# Editing a nanobody against a Kurthia leucine-rich repeat protein

The target was a leucine-rich repeat family protein from Kurthia, possibly one domain of a longer chain. The binding site ran across the strands of successive repeats and their adjoining loops, a surface mixing acidic, polar and hydrophobic side chains.

Target sequence: MFSNAEGQMTCVDLSEQQLTCFPNELFLQTELEELNLSHNQIEEMPAEVGLLQNLSGALHVEYNQMKELPSTIGNLHKLKSLNISHNQFVQIPEEIGMLIQLTHLSIDHNQIMTIPRSFYTLVHLKEFYAGYNQIAEIQDFTPSFSSLEVLDLQANQLKRFPGKMFKCQALKVLNMRGNQVTEVPSELLQLTNLQELDLRDNPIEDVPPWLDILVERGCNVQI

Starting nanobody: QVQLVESGGGLVQPGGSLRLSCAASGFTFSDYRMTWVRQAPGKGPEWIATITVYAIEYYDDSTKGRFTISRDNAKNTLYLQMTSLKPEDTALYYCAKGDPNMWPASPLMFKYRGPGTQVTVSS

Predicted structure:
Amino acid sequence: MFSNAEGQMTCVDLSEQQLTCFPNELFLQTELEELNLSHNQIEEMPAEVGLLQNLSGALHVEYNQMKELPSTIGNLHKLKSLNISHNQFVQIPEEIGMLIQLTHLSIDHNQIMTIPRSFYTLVHLKEFYAGYNQIAEIQDFTPSFSSLEVLDLQANQLKRFPGKMFKCQALKVLNMRGNQVTEVPSELLQLTNLQELDLRDNPIEDVPPWLDILVERGCNVQI
Amino acid sequence: QVQLVESGGGLVQPGGSLRLSCAASGFTFSDYRMTWVRQAPGKGPEWIATITVYAIEYYDDSTKGRFTISRDNAKNTLYLQMTSLKPEDTALYYCAKGDPNMWPASPLMFKYRGPGTQVTVSS
């Protein structure tokens, strides 16, 4: 545990404590900058999580049994990293888009079917992990995703690549393994920083010969 | 059990170079983010660099451009190539294991670390 100069606990690790509830006493610790509740048996994230507005690092709640993310998550406006992976979430509230300081977001291994449109307001997002969900469609990208370096969409139900992917100019890693994609768009050639492209386990009928251009640039292409 | 052993430290002149190594065992090295942290006497720990499972590199501003983090997953080894060393780089250098996808600048990354290797830059 870490403390500020006044002896207040600012970083709290309560991982692997067999917790079944979000500890209510944490809501009195409003100077908290980072909280790890991973690897517990917590079933609910209470709306009072929105009181922890000094969280300026990470909120870790991965490997729990949570089903809903409260809309008050949007009150955590200083948060840089959110990990909700390995839970039972079905939906992500639009208020996630209020977390404009986020650089890292992990929502993988849940039951999520759609990505909220407000995700495109996350202009500082560098890494987005959304694999092992039930996502069938992702809306066209906007220029606001200019900082994204890692996009992991593996093991979903996507039938096509996200539209206008050339807008993600910083992208270094694209993982689409285990989807239902049949065609690979030539727009991927506009991603000149791409270092990893994983297309394994997709029903791609004809491997486009232009993928060799990516390989010649040093991109590790797996198909 | 997690084991991390740093090496490669020593005494060097200003402007010099060193390559630190960290031998890892007790976990599947390629599945985890790896971090370098340093601590000068009487000071708190200072994050230096993190490398992801996809080999994406993150650097603190004070060492960016002079230090390079890298990993060799076949040898379970993390590296820090240090150049243009300054007296203020004098510290005990630790490698640390982070959980997958953990925020690279997180203070909680320090939980699983080795005993460190001393770097001393003479003035």

Residues are numbered sequentially along each chain, not by an antibody scheme. Nothing was measured experimentally; all structures and binding effects are computational predictions.

## Trial 1: I56Y

The I56Y variant was predicted to perform far worse against the target than the starting design. Ile56, in the binder's CDR2, had rested against target Lys172. Tyrosine may have been too bulky there, but the variant had no reliable pose to check that against.

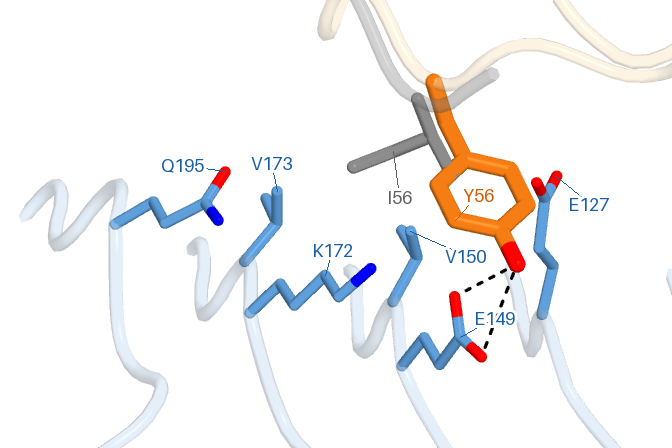
I56Y near target Val150, Lys172 and Val173, with the old side chain gray, the new one orange and target residues blue. Each close-up shows one of several predicted models, with close polar atoms joined by dashes; the text goes by what most predictions agree on, which may be fewer bonds.

## Trial 2: Y58V

In the model, Y58V left the binder far worse at binding. CDR2 Tyr58 had both packed against and hydrogen-bonded to target Glu127. Valine lacks the reach and the hydroxyl, which may be why no dependable pose emerged.

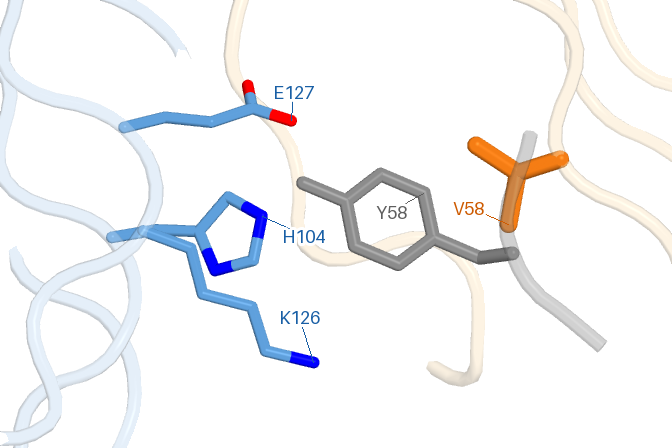
Y58V beside target His104, Lys126 and Glu127.

## Trial 3: M102N

The modeled complex suggested that M102N loosened binding, so the starting design remained the current lead. CDR3 Met102 had leaned on target His60. Asparagine kept that contact and added hydrogen bonds to target His60 and Asn83, but perhaps these did not repay the cost of stripping water from an amide.

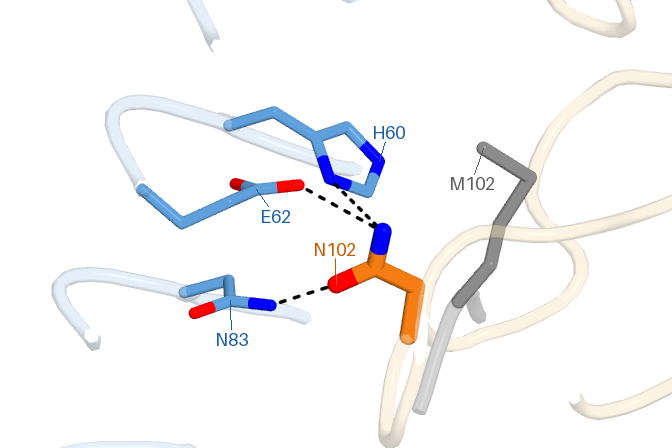
M102N beside target His60, Glu62 and Asn83.

## Trial 4: N101H+A105R

The computed call on N101H+A105R was favorable, and this CDR3 variant became the current lead. Binder Asn101 had packed against target Tyr129. Histidine kept that contact, reached target Ser106 and hydrogen-bonded to target Asp108, while binder Trp103 picked up target Ala58.

Neither alanine nor arginine at binder position 105 touched the target consistently. That made histidine the likelier contributor, though the edits were never separated.

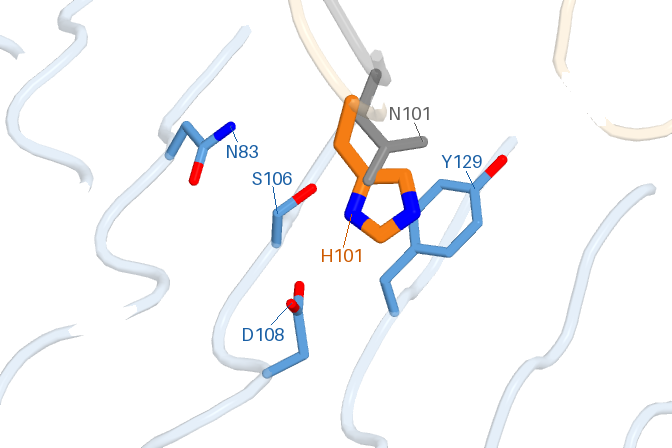
N101H among target Asn83, Ser106, Asp108 and Tyr129.

## Trial 5: Y54V+Y58F

For Y54V+Y58F, predicted binding was far lower than for the current lead. In the lead, CDR2 Tyr54 lay against target Val150 and Val173 and hydrogen-bonded to target Asp152 and Asn175. Binder Tyr58 hydrogen-bonded to target His104 and Glu127. The edits removed one ring and both hydroxyls, and the variant could not be placed with confidence. This trial alone could not divide the blame.

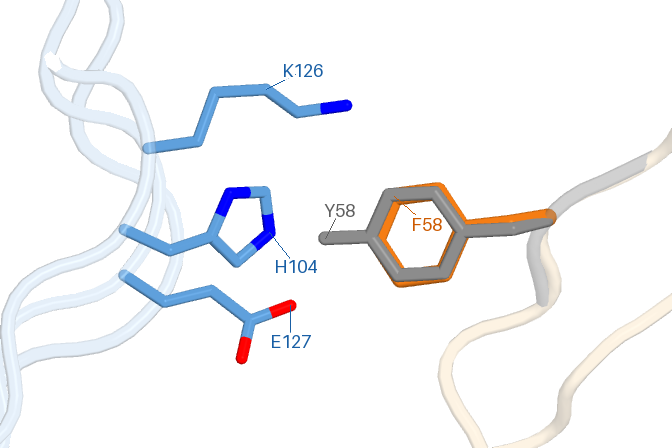
Y58F, with the variant laid onto the earlier design's pose, near target His104, Lys126 and Glu127.

## Trial 6: Y58R+S106F

The Y58R+S106F variant was predicted to perform worse than the current lead. Binder Arg58 formed salt bridges with target Glu127 and Glu149, but lost target His104 and sat near the like charge of target Lys172. In CDR3, Ser106 had hydrogen-bonded to target Glu34, which phenylalanine only grazed. Either set of losses could have outweighed the new salt bridges.

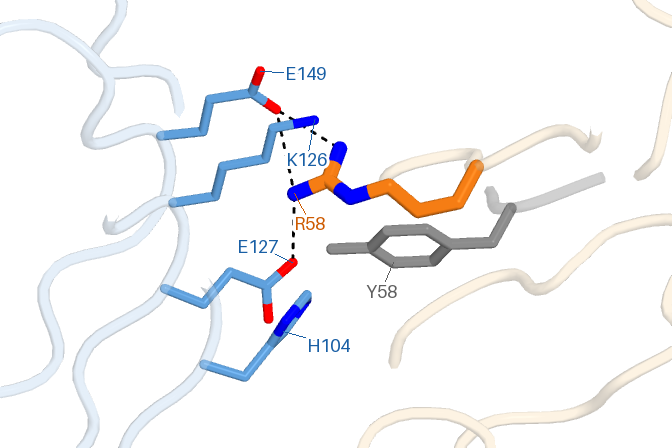
Y58R among target His104, Lys126, Glu127 and Glu149.

## Trial 7: Y54R

In the model, Y54R left the binder far worse at binding, with no trustworthy pose. Arginine could in principle pair with target Asp152, but a flexible, charged chain was probably a poor substitute for a ring lying on target Val150 and Val173.

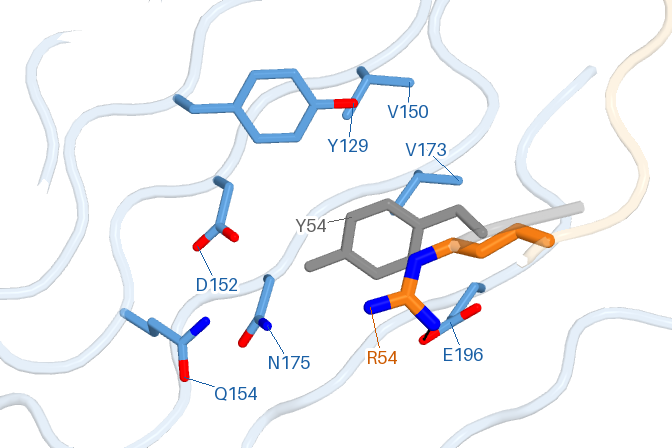
Y54R near target Val150, Asp152, Val173 and Asn175.

## Trial 8: H101G

The modeled complex suggested that H101G loosened binding. Glycine lost the hydrogen bond to target Asp108 and only brushed target Ser106 and Tyr129, where histidine had packed. This supported the idea that the binder needed a side chain to fill this space.

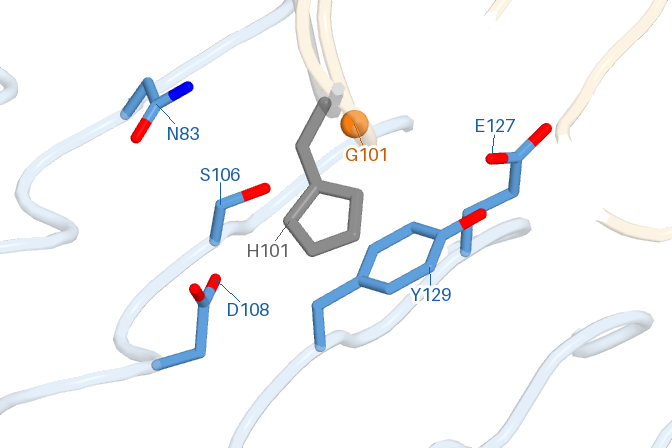
H101G near target Ser106, Asp108 and Tyr129.

## Trial 9: Y54V

For Y54V alone, the computed call was unfavorable. Valine still touched target Val173, but gave up target Val150 and the hydrogen bonds to target Asp152 and Asn175. The setback was smaller than with Y54V+Y58F, implying that the hydroxyl of binder Tyr58 had also mattered in that pair.

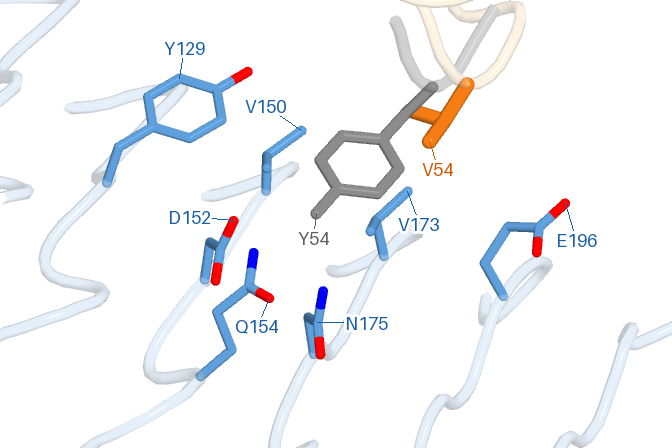
Y54V near target Val150, Asp152, Val173 and Asn175.

## Trial 10: W103L

For W103L, predicted binding was lower. CDR3 Trp103 had spread across target Gly57, Ala58, Lys80, Ser81 and His104, of which leucine reached only Gly57 and Lys80. Binder Tyr58 also lost its hold on target His104. The broad indole apparently spanned neighboring repeats in a way leucine could not.

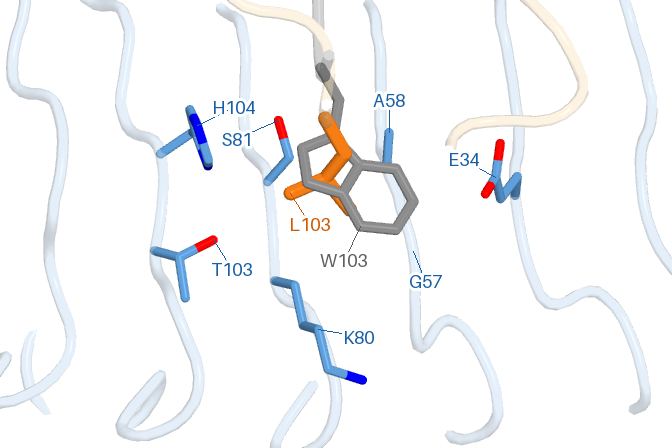
W103L among target Gly57, Ala58, Lys80, Ser81 and His104.

## Trial 11: D99S+P104A

The D99S+P104A variant was predicted to perform far worse than the current lead, and its pose shifted. Replacing CDR3 Asp99 removed a like-charge approach to target Glu62, but also a hydrogen bond to target His39; serine merely skimmed target His60. Binder Pro104 had packed against target His104, whereas alanine made a backbone hydrogen bond to target Glu34. Losing proline's rigidity may have let the loop rearrange, though neither edit was tested alone.

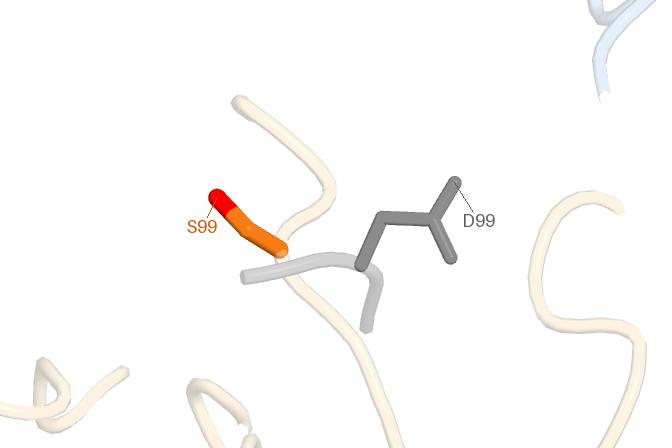
D99S, with the old binder laid onto the new pose and no target residue close enough to draw.

## Trial 12: Y54N+S106H

In the model, Y54N+S106H left the binder far worse at binding. The edits replaced both the ring that covered target Val150 and Val173 and the serine that bonded to target Glu34. Without a credible pose, there were no new contacts to explain the result.

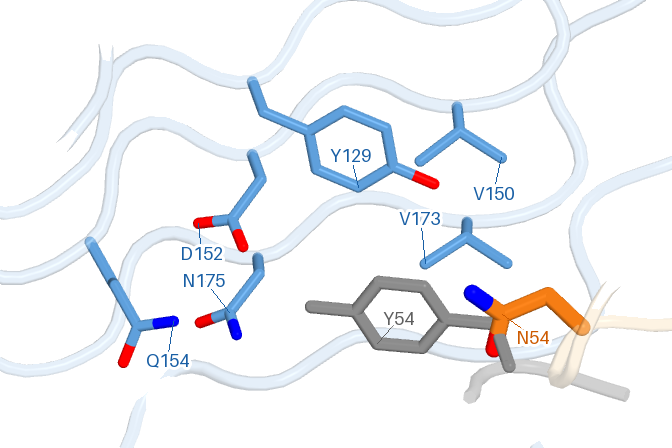
Y54N near target Tyr129, Val150, Asp152 and Val173.

## Trial 13: P107R

The modeled complex suggested that P107R tightened binding, and the edit joined the current lead. CDR3 Pro107 had rested on target Phe2. Arginine kept that contact, reached target Cys11, and made a salt bridge to target Glu33 and a backbone hydrogen bond to target Glu34.

Its long stem and positive tip plausibly suited this partly hydrophobic, partly acidic patch, and unlike proline it has a backbone NH. The gain came despite losses elsewhere, including binder Tyr54's hydrogen bond to target Asp152.

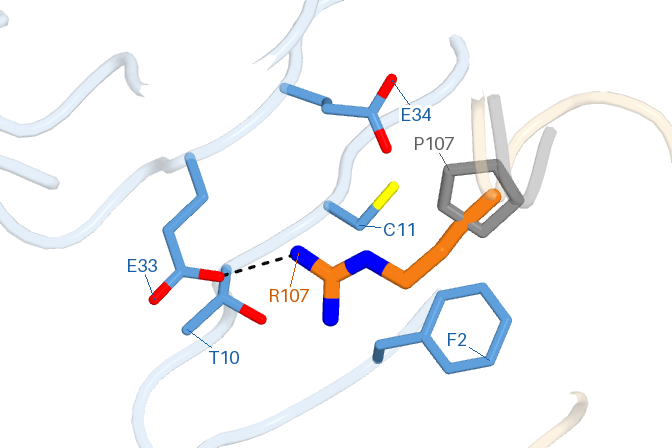
P107R among target Phe2, Cys11, Glu33 and Glu34.

## Trial 14: R33A

The computed call on R33A was favorable, and the edit was kept. CDR1 Arg33 had formed a salt bridge with target Glu127 and a hydrogen bond with target Tyr129, while alanine made no lasting contact. However, binder Tyr54 now packed against target Tyr129 and Asp152 and regained its hydrogen bond to the latter. The arginine may have been crowding a more useful neighbor.

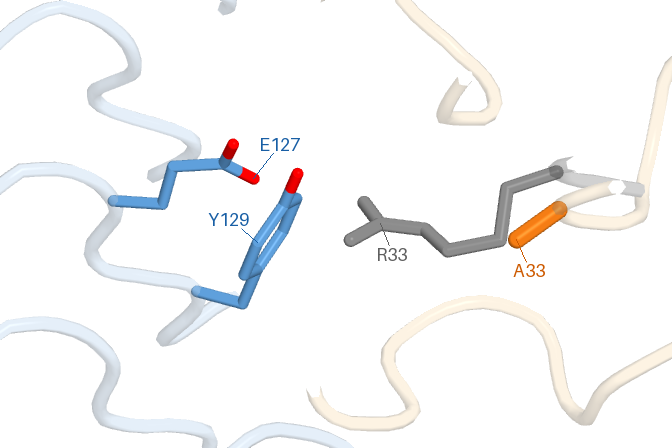
R33A near target Glu127 and Tyr129.

## What this target wants from a binder

The best design carried R33A+N101H+A105R+P107R. It was predicted to bind far better than the start, with a confidently modeled interface.

Final sequence: QVQLVESGGGLVQPGGSLRLSCAASGFTFSDYAMTWVRQAPGKGPEWIATITVYAIEYYDDSTKGRFTISRDNAKNTLYLQMTSLKPEDTALYYCAKGDPHMWPRSRLMFKYRGPGTQVTVSS

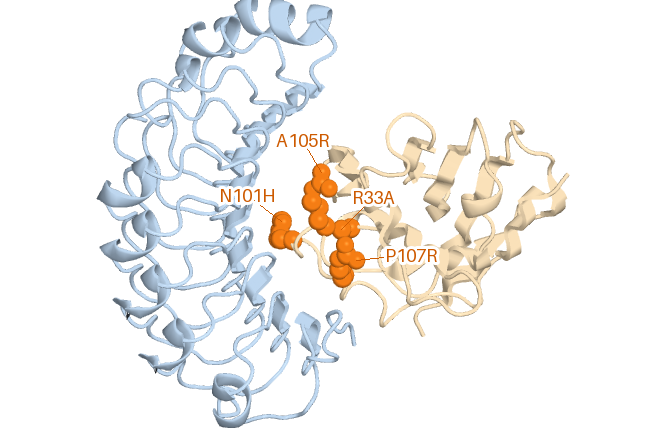
The whole final complex, with the target pale blue, the binder pale orange and side chains that differ from the start as orange spheres.

In the binder's CDR2, the predictions favored tyrosines at 54 and 58, combining ring packing with hydrogen bonds to acidic target residues, and isoleucine over tyrosine at 56. In CDR1, they favored alanine over arginine at 33.

In CDR3, they favored histidine at 101, hydrophobic methionine at 102, broad tryptophan at 103 and arginine at 107. That arginine's packing and backbone hydrogen bond persisted in the final model, although its salt bridge did not. Support for binder Asp99, Pro104, Arg105 and Ser106 came only from paired edits.

The predictions argued against shrinking the interface aromatics or trading packing for polar contacts, since extra hydrogen bonds and salt bridges did not by themselves improve modeled binding.